Mutations in a nanobody designed against a bacterial PIN family toxin

The target, the PIN family toxin component of a toxin-antitoxin system (possibly one domain of it), has the sequence: MGKETKEGLRVVLDTNVFVSALLFRGETAKLVRWWQEGKIVPVVTGETYDELVTALKYPKFKLSAEESKAVMNEEVLPYIDVIEVTHPVKGTSPDPDDDKFLSCAVSGKTTYLVTGDKGLLSLGQYRGLRITGVREFIEKMEKK

The starting nanobody has the sequence: EVQLVESGGGLVQAGGSLRLSCVASGIDIEGHRLAWYRQPPGNERDWVATIIFQSTLYADSVKGRFTVSRDNAKNTLYLQMNSLEPEDTATYYCWDRQHDIWGQGTLVTVSS

Co-folded model of the target and the binder:
Amino acid sequence: MGKETKEGLRVVLDTNVFVSALLFRGETAKLVRWWQEGKIVPVVTGETYDELVTALKYPKFKLSAEESKAVMNEEVLPYIDVIEVTHPVKGTSPDPDDDKFLSCAVSGKTTYLVTGDKGLLSLGQYRGLRITGVREFIEKMEKK
Amino acid sequence: EVQLVESGGGLVQAGGSLRLSCVASGIDIEGHRLAWYRQPPGNERDWVATIIFQSTLYADSVKGRFTVSRDNAKNTLYLQMNSLEPEDTATYYCWDRQHDIWGQGTLVTVSS
């Protein structure tokens, strides 16, 4: 497909949402179908991408090194938009480790940050970015 | 109770083909992430192929030669193995990651 514009809804998924979508049965798995179909475009930075790679290597998921690499290369990389942080966010979320998702979302001009983290959810929205849980996001997408 | 039962292994000459089956009970395979692993004699289990929802993934060593598929009506996962090489000799296992359940395995021997 070359370098075509990805026209779906631009979103940031926190690492746990990404892992849940990729590895587990449930409602979150609909996100994989949607990004494969181009309905959503997950946006990442180098930092959030590296966190996902690290999380897939955790022993509890029982992925071989080759399998986890295949998941990233075939199920993630073809569908994501990798951006540079141009508008860093610091000291905004209750957990500083979560600021990277806000930095990604603002710099990537995204509409939603989808997360299960109560700290991020407590912000509600940030500079036009809507911060929402997985179930709420799925319900909104299915009511269109 | 989740059970996985593999079959279809056997002796085949290099260049030949085999089709392995994994019959599942206690789960509906359509909604599950299933994988094929293999254990060569005297070695650890190696990943072969995985179905993840609507996608199939393959180890580099089998890509282009092996195809995983499923028949939801028969609750069966298949591994079609073409262009077999002696290095493919192994016991092949079906695995349900979600329940951490393995089948008993089926032996494939590829002679030169």
């Amino acid at each position: 497909m070359g370098k075509e514009t990805k026209e779906g809804l631009r979103v940031v998924l926190d690492t746990n949402v990404f892992v849940s979508a990729l590895l587990f049965r449930g409602e979150t798995a609909k996100l994989v179908r949607w990004w494969q179909e181009g309905k959503i475009v997950p946006v990442v930075t180098g930092e959030t991408y590296d966190e996902l790679v690290t999380a897939l290597k955790y022993p509890k998921f029982k992925l071989s090194a080759e399998e986890s690499k295949a998941v990233m290369n075939e199920e993630v990389l073809p569908y994501i938009d990798v951006i540079e942080v141009t508008h860093p966010v610091k000291g905004t979320s209750p957990d500083p480790d979560d600021d990277k998702f806000l930095s990604c979302a603002v710099s990537g001009k995204t509409t939603y940050l989808v997360t299960g983290d109560k700290g991020l959810l407590s912000l509600g929205q940030y500079r036009g970015l809507r911060i929402t849980g997985v179930r709420e996001f799925i319900e909104k997408m299915e009511k269109k | 109770e989740v059970q996985l039962v593999e079959s279809g292994g056997g002796l085949v000459q290099a260049g030949g083909s085999l089709r392995l089956s994994c019959v599942a009970s206690g789960i509906d395979i359509e909604g599950h992430r299933l994988a094929w692993y293999r254990q060569p004699p005297g070695n650890e289990r190696d990943w072969v192929a995985t179905i993840i929802f609507q996608s199939t993934l393959y180890a580099d060593s089998v890509k282009g030669r092996f195809t995983v598929s499923r028949d939801n009506a028969k609750n069966t996962l298949y591994l079609q193995m073409n262009s077999l090489e002696p290095e493919d000799t192994a016991t092949y296992y079906c695995w349900d990651r979600q329940h951490d359940i393995w089948g008993q395995g089926t032996l494939v021997t590829v002679s030169s």

The target site combines a nonpolar patch (Leu22, Leu23, Phe24) beside Arg25, a stretch from Lys60 to Ser64, and a helical face where Ala70 and Val71 lie among Glu66, Glu67, Glu74 and Glu75. Ala29, Val32, Arg33 and Gln36 also border it. All structures and outcomes here are computed, and none comes from an experiment. Numbering is sequential along each chain and follows no antibody scheme. Every mutation is in the nanobody and is compared with the baseline, the best design up to that point.

The variant p.His32Asp alters a CDR1 histidine that packs against target Arg25 and hydrogen bonds to it. Predicted binding is improved. Asp32 forms a salt bridge with the same arginine, so the likely reason is that a negative charge complements it better than a mostly neutral ring does. This variant becomes the baseline.

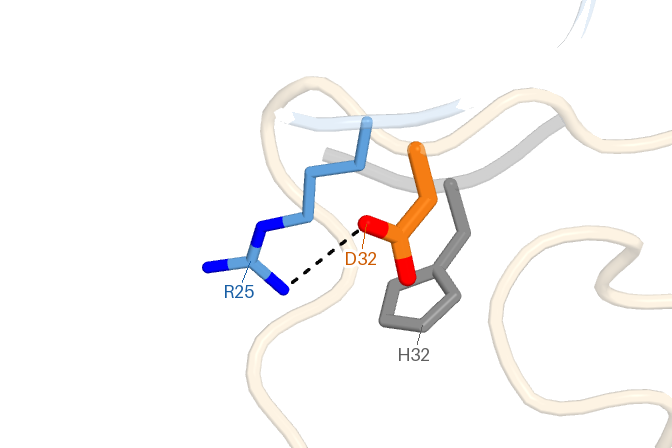
The p.His32Asp site with target Arg25, showing the old side chain in gray, the new one in orange and the target in blue. Throughout, dashed lines are the polar contacts of just the one model drawn; the discussion ignores those that don't recur across predictions.

In CDR2, p.Ile52Leu replaces a residue that only grazes target Leu22. The mutation is predicted to boost binding and is kept. Leu52 lightly touches target Leu22 and Val71. Elsewhere, nanobody Arg33 trades a hydrogen bond to the backbone of target Leu22 for one to that of Phe61, and nanobody Phe53 packs against target Arg25. Leucine's different branching may let the loops settle better, since its own contacts are too faint to explain much.

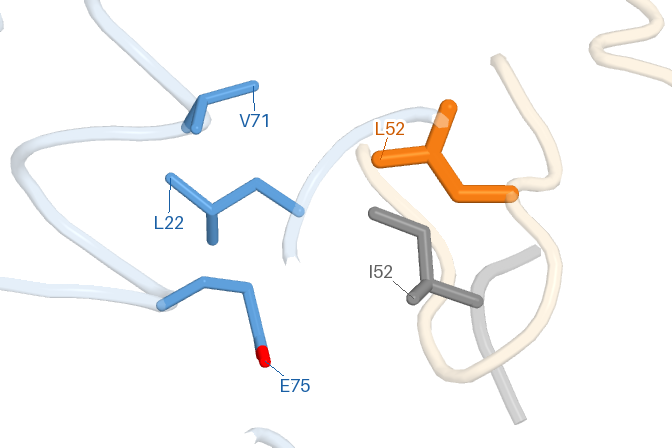
The p.Ile52Leu site with target Leu22, Val71 and Glu75.

Arg97 in CDR3 forms a salt bridge with target Glu67, packs against Lys62 and hydrogen bonds to that lysine's backbone. With p.Arg97Phe, predicted affinity rises, and the baseline takes up the mutation. The ring lies against target Phe24, Phe61 and Lys62. These surroundings, partly aromatic and partly positive, probably suit an uncharged, nonpolar side chain enough to outweigh the lost salt bridge.

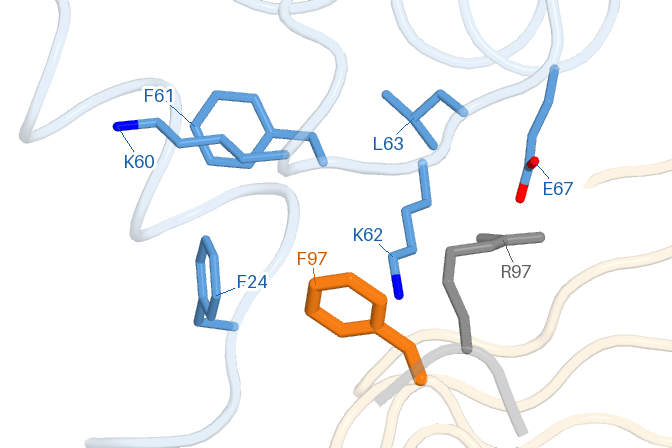
The p.Arg97Phe site with target Phe24, Lys60, Phe61, Lys62, Leu63 and Glu67.

The variant p.Thr50Leu removes a CDR2 hydroxyl that hydrogen bonds to target Glu67. The result is a predicted gain, which is carried forward. Leu50 makes only light contact with target Leu63, Glu67 and Val71. However, nanobody Tyr37 now hydrogen bonds to Glu67, and nanobody Phe53 packs against target Leu23 and Phe24. Leucine may fit the partly nonpolar space better while the framework tyrosine satisfies the glutamate.

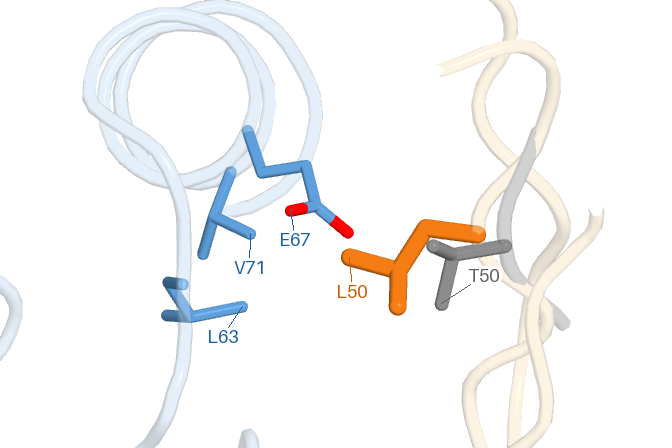
The p.Thr50Leu site with target Leu63, Glu67 and Val71.

Gly31 in CDR1 just brushes target Arg25, and p.Gly31Leu gives it a large nonpolar side chain. Predicted binding is unchanged, so glycine stays. Leu31 packs against Arg25 and hydrogen bonds to it through its own backbone. Such contacts may add little when nanobody Asp32 already engages the arginine.

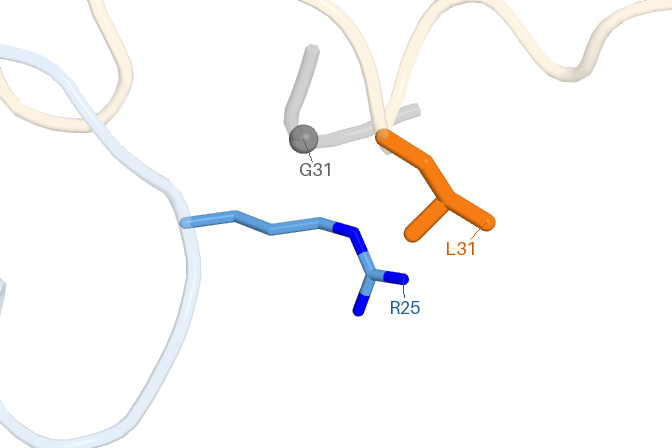
The p.Gly31Leu site with target Arg25.

The mutation p.Leu50Tyr puts an aromatic ring where leucine lightly touches target Leu63, Glu67 and Val71. Predicted affinity falls sharply, and the baseline keeps leucine. Tyr50 packs against Leu63 and Glu67 and hydrogen bonds to the glutamate, but nanobody Phe53 loses its packing on target Leu23, Phe24 and Arg25. The bulkier residue probably displaces CDR2, costing more than its own contacts return.

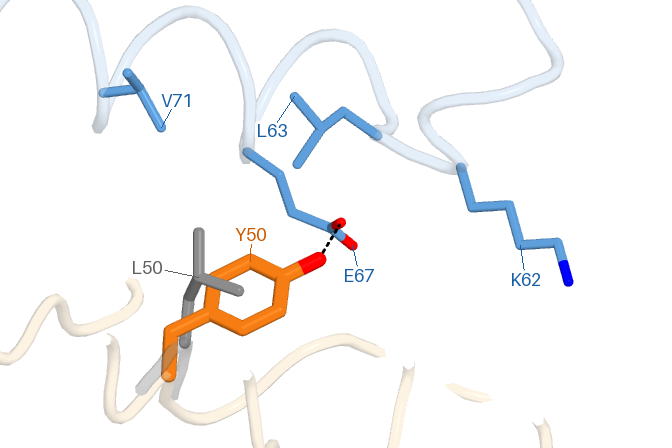
The p.Leu50Tyr site with target Lys62, Leu63, Glu67 and Val71.

Gln54 in CDR2 rests against target Val32 and Arg33, and its backbone hydrogen bonds to target Gln36. Shortening it with p.Gln54Asn leaves predicted binding about level, and the mutation is not adopted. Asn54 preserves the packing and hydrogen bonds to the backbone of target Ala29, while nanobody Phe53 loses its packing on target Leu23 and Phe24. These changes may offset each other.

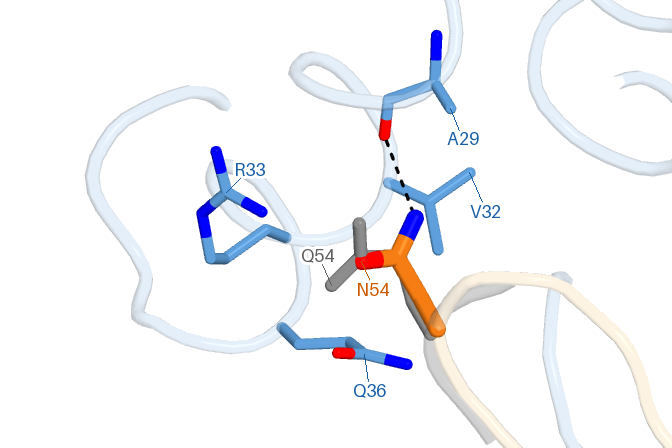
The p.Gln54Asn site with target Ala29, Val32, Arg33 and Gln36.

The variant p.Gly31Ala adds a methyl group to the glycine that skims target Arg25. There is no appreciable predicted gain or loss, and the baseline stands. Ala31 packs against the arginine, but as with leucine, the extra contact seems to matter little.

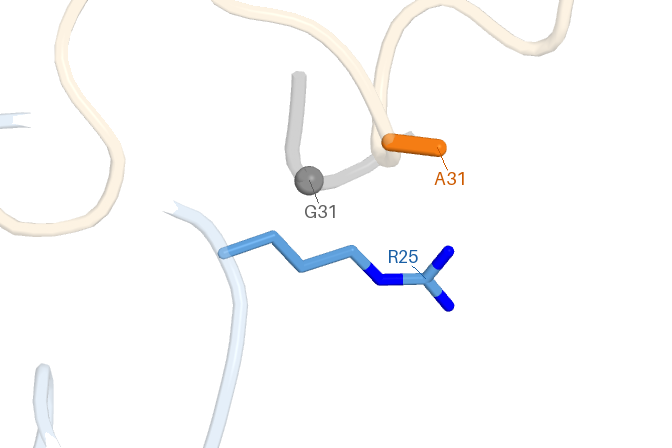
The p.Gly31Ala site with target Arg25.

With p.Gly31Asn, a polar amide replaces the same glycine at the fringe of target Arg25. Predicted affinity holds steady, and glycine is retained. Asn31 both packs against the arginine and hydrogen bonds to it, perhaps only replacing a bond that water would otherwise supply.

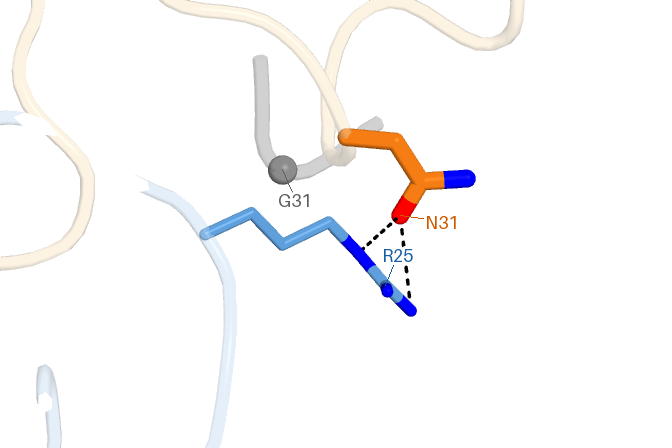
The p.Gly31Asn site with target Arg25.

Leu52 in the baseline lies in loose contact with target Leu22, Leu23, Val71 and Glu75. The mutation p.Leu52Gln is predicted to diminish binding greatly and is set aside. Gln52 only grazes the target from Leu22 to Arg25. Nanobody Arg33 gives up its hydrogen bonds to the backbone of target Phe61 and Lys62, turning to Leu23 and Glu67. A polar group probably sits poorly in this largely nonpolar spot and unsettles its neighbors.

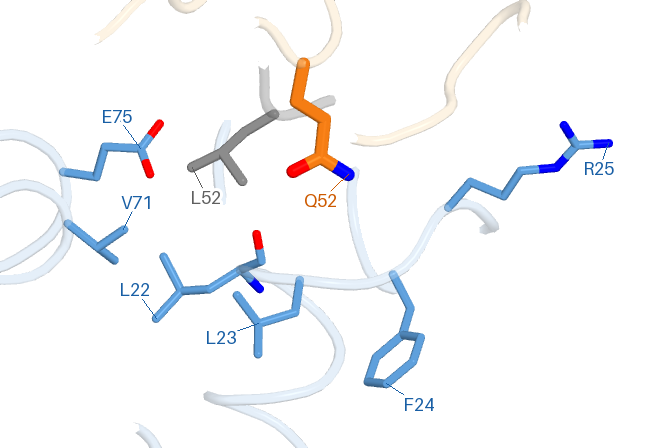
The p.Leu52Gln site with target Leu22, Leu23, Phe24, Arg25, Val71 and Glu75.

The variant p.Arg33Ser shortens the CDR1 arginine that hydrogen bonds to the backbone of target Phe61 and Lys62. A large predicted loss follows, so arginine remains. Ser33 bonds to the backbone of target Leu23 instead, and nanobody Phe97 no longer packs against Lys62. Serine presumably lacks the reach to hold that stretch of the target.

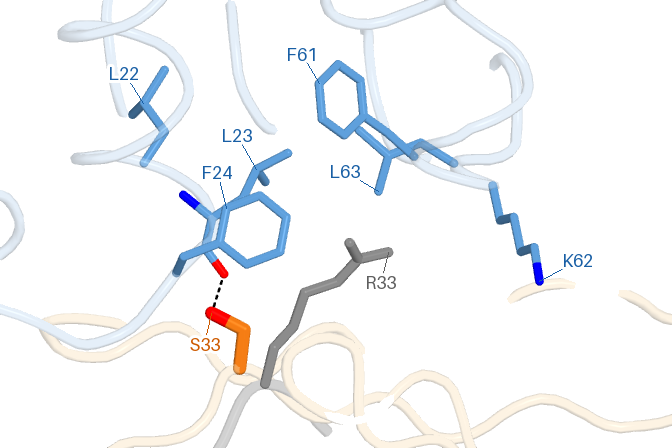
The p.Arg33Ser site with target Leu22, Leu23, Phe24, Phe61, Lys62 and Leu63.

Asp100 in CDR3 forms a salt bridge with target Lys62, and p.Asp100Thr removes its charge. Predicted binding is strongly reduced, and the baseline is left as it is. Thr100 scarcely reaches the lysine, which also loses its contacts with nanobody Arg33 and Trp95. The salt bridge likely holds Lys62 in place for these other partners.

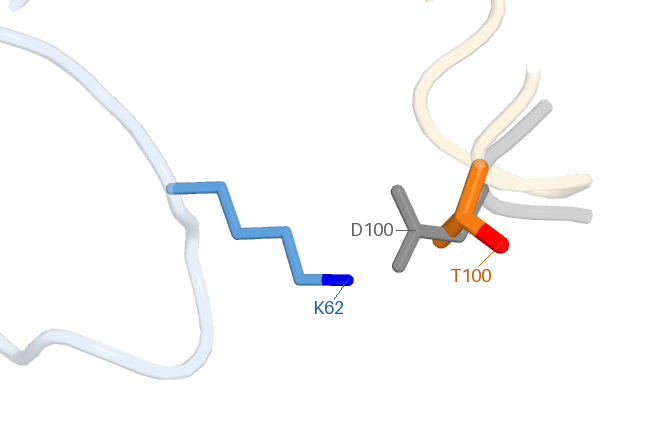
The p.Asp100Thr site with target Lys62.

The mutation p.Gly31Ser places a small hydroxyl side chain where glycine faintly contacts target Arg25. It makes no clear difference to predicted binding and is not carried forward. Ser31 touches the arginine just as faintly, consistent with a tolerant position at the rim of the interface.

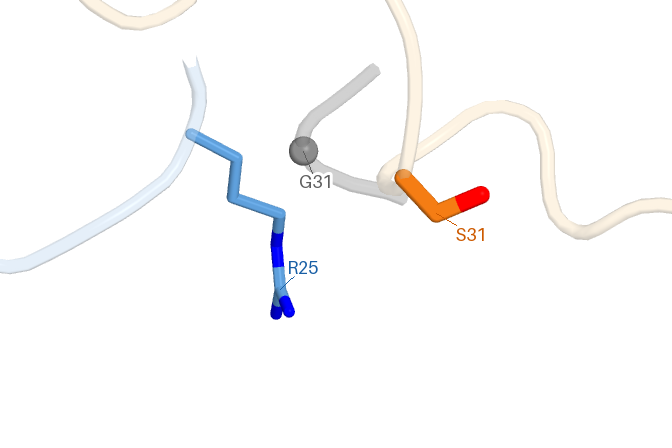
The p.Gly31Ser site with target Arg25.

The variant p.Leu52Glu introduces a negative charge where leucine brushes target Leu22, Leu23, Val71 and Glu75. Predicted affinity falls steeply, and leucine is kept. The model cannot place this nanobody on the target with confidence, so no new contacts can be described. A charge among nonpolar residues and near Glu75 is plausibly unfavorable, in line with the glutamine result.

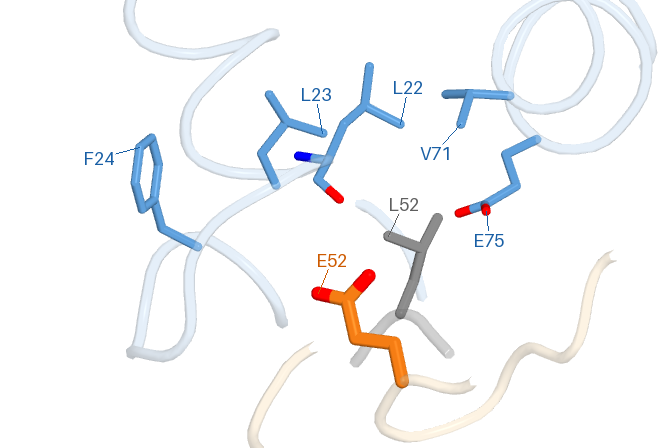
The p.Leu52Glu site with target Leu22, Leu23, Phe24, Val71 and Glu75.

Phe97 packs against target Phe24, Phe61 and Lys62, and p.Phe97Val swaps it for a smaller nonpolar residue. Predicted binding is essentially unchanged, and phenylalanine stays. Val97 retains only the packing against Lys62. The earlier predicted gain at this position may therefore owe more to replacing arginine with a nonpolar residue than to the aromatic ring.

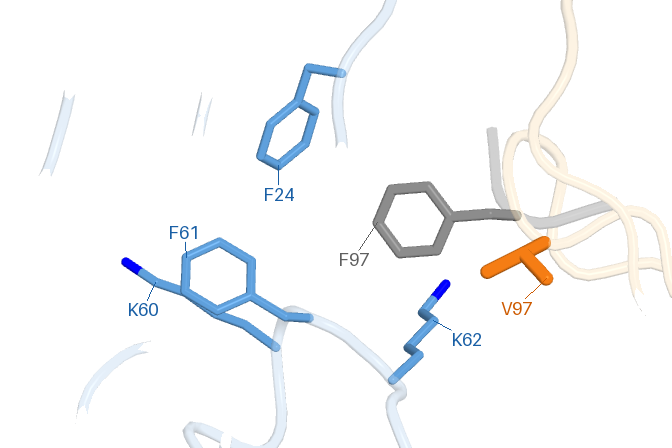
The p.Phe97Val site with target Phe24, Lys60, Phe61 and Lys62.

The best design overall is p.His32Asp/p.Thr50Leu/p.Ile52Leu/p.Arg97Phe, with a confidently modelled interface and predicted binding greatly improved over the start. Its sequence is: EVQLVESGGGLVQAGGSLRLSCVASGIDIEGDRLAWYRQPPGNERDWVALILFQSTLYADSVKGRFTVSRDNAKNTLYLQMNSLEPEDTATYYCWDFQHDIWGQGTLVTVSS

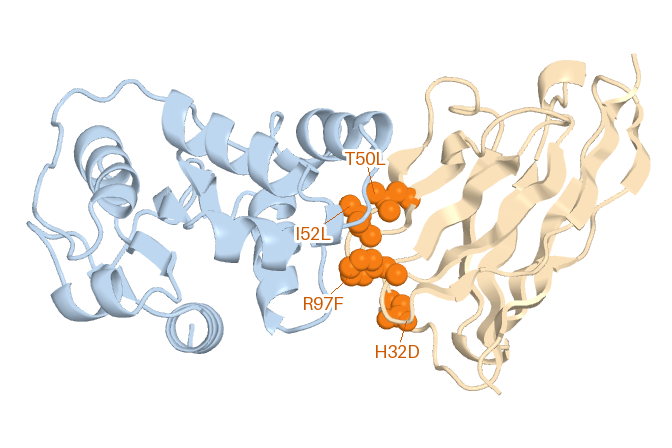
The final complex, with the target in pale blue, the nanobody in pale orange and the side chains that differ from the start as orange spheres.

The predictions favor a nanobody with acidic residues at positions 32 and 100, facing target Arg25 and Lys62, and arginine at 33 to reach the backbone of target Phe61 and Lys62. They also favor leucine at 50 and 52 and a nonpolar residue, phenylalanine or valine, at 97. Nanobody Tyr37, Trp47, Ser55, Leu57 and Lys63 cover the target's acidic helix, while Phe53 lies on target Leu23, Phe24 and Arg25, although none of these nanobody positions is tested directly. Position 31 tolerates every replacement tried, and 54 accepts either amide. The changes predicted to be worth avoiding are a bulky ring at 50, a polar or acidic residue at 52, a short side chain at 33 and loss of the charge at 100.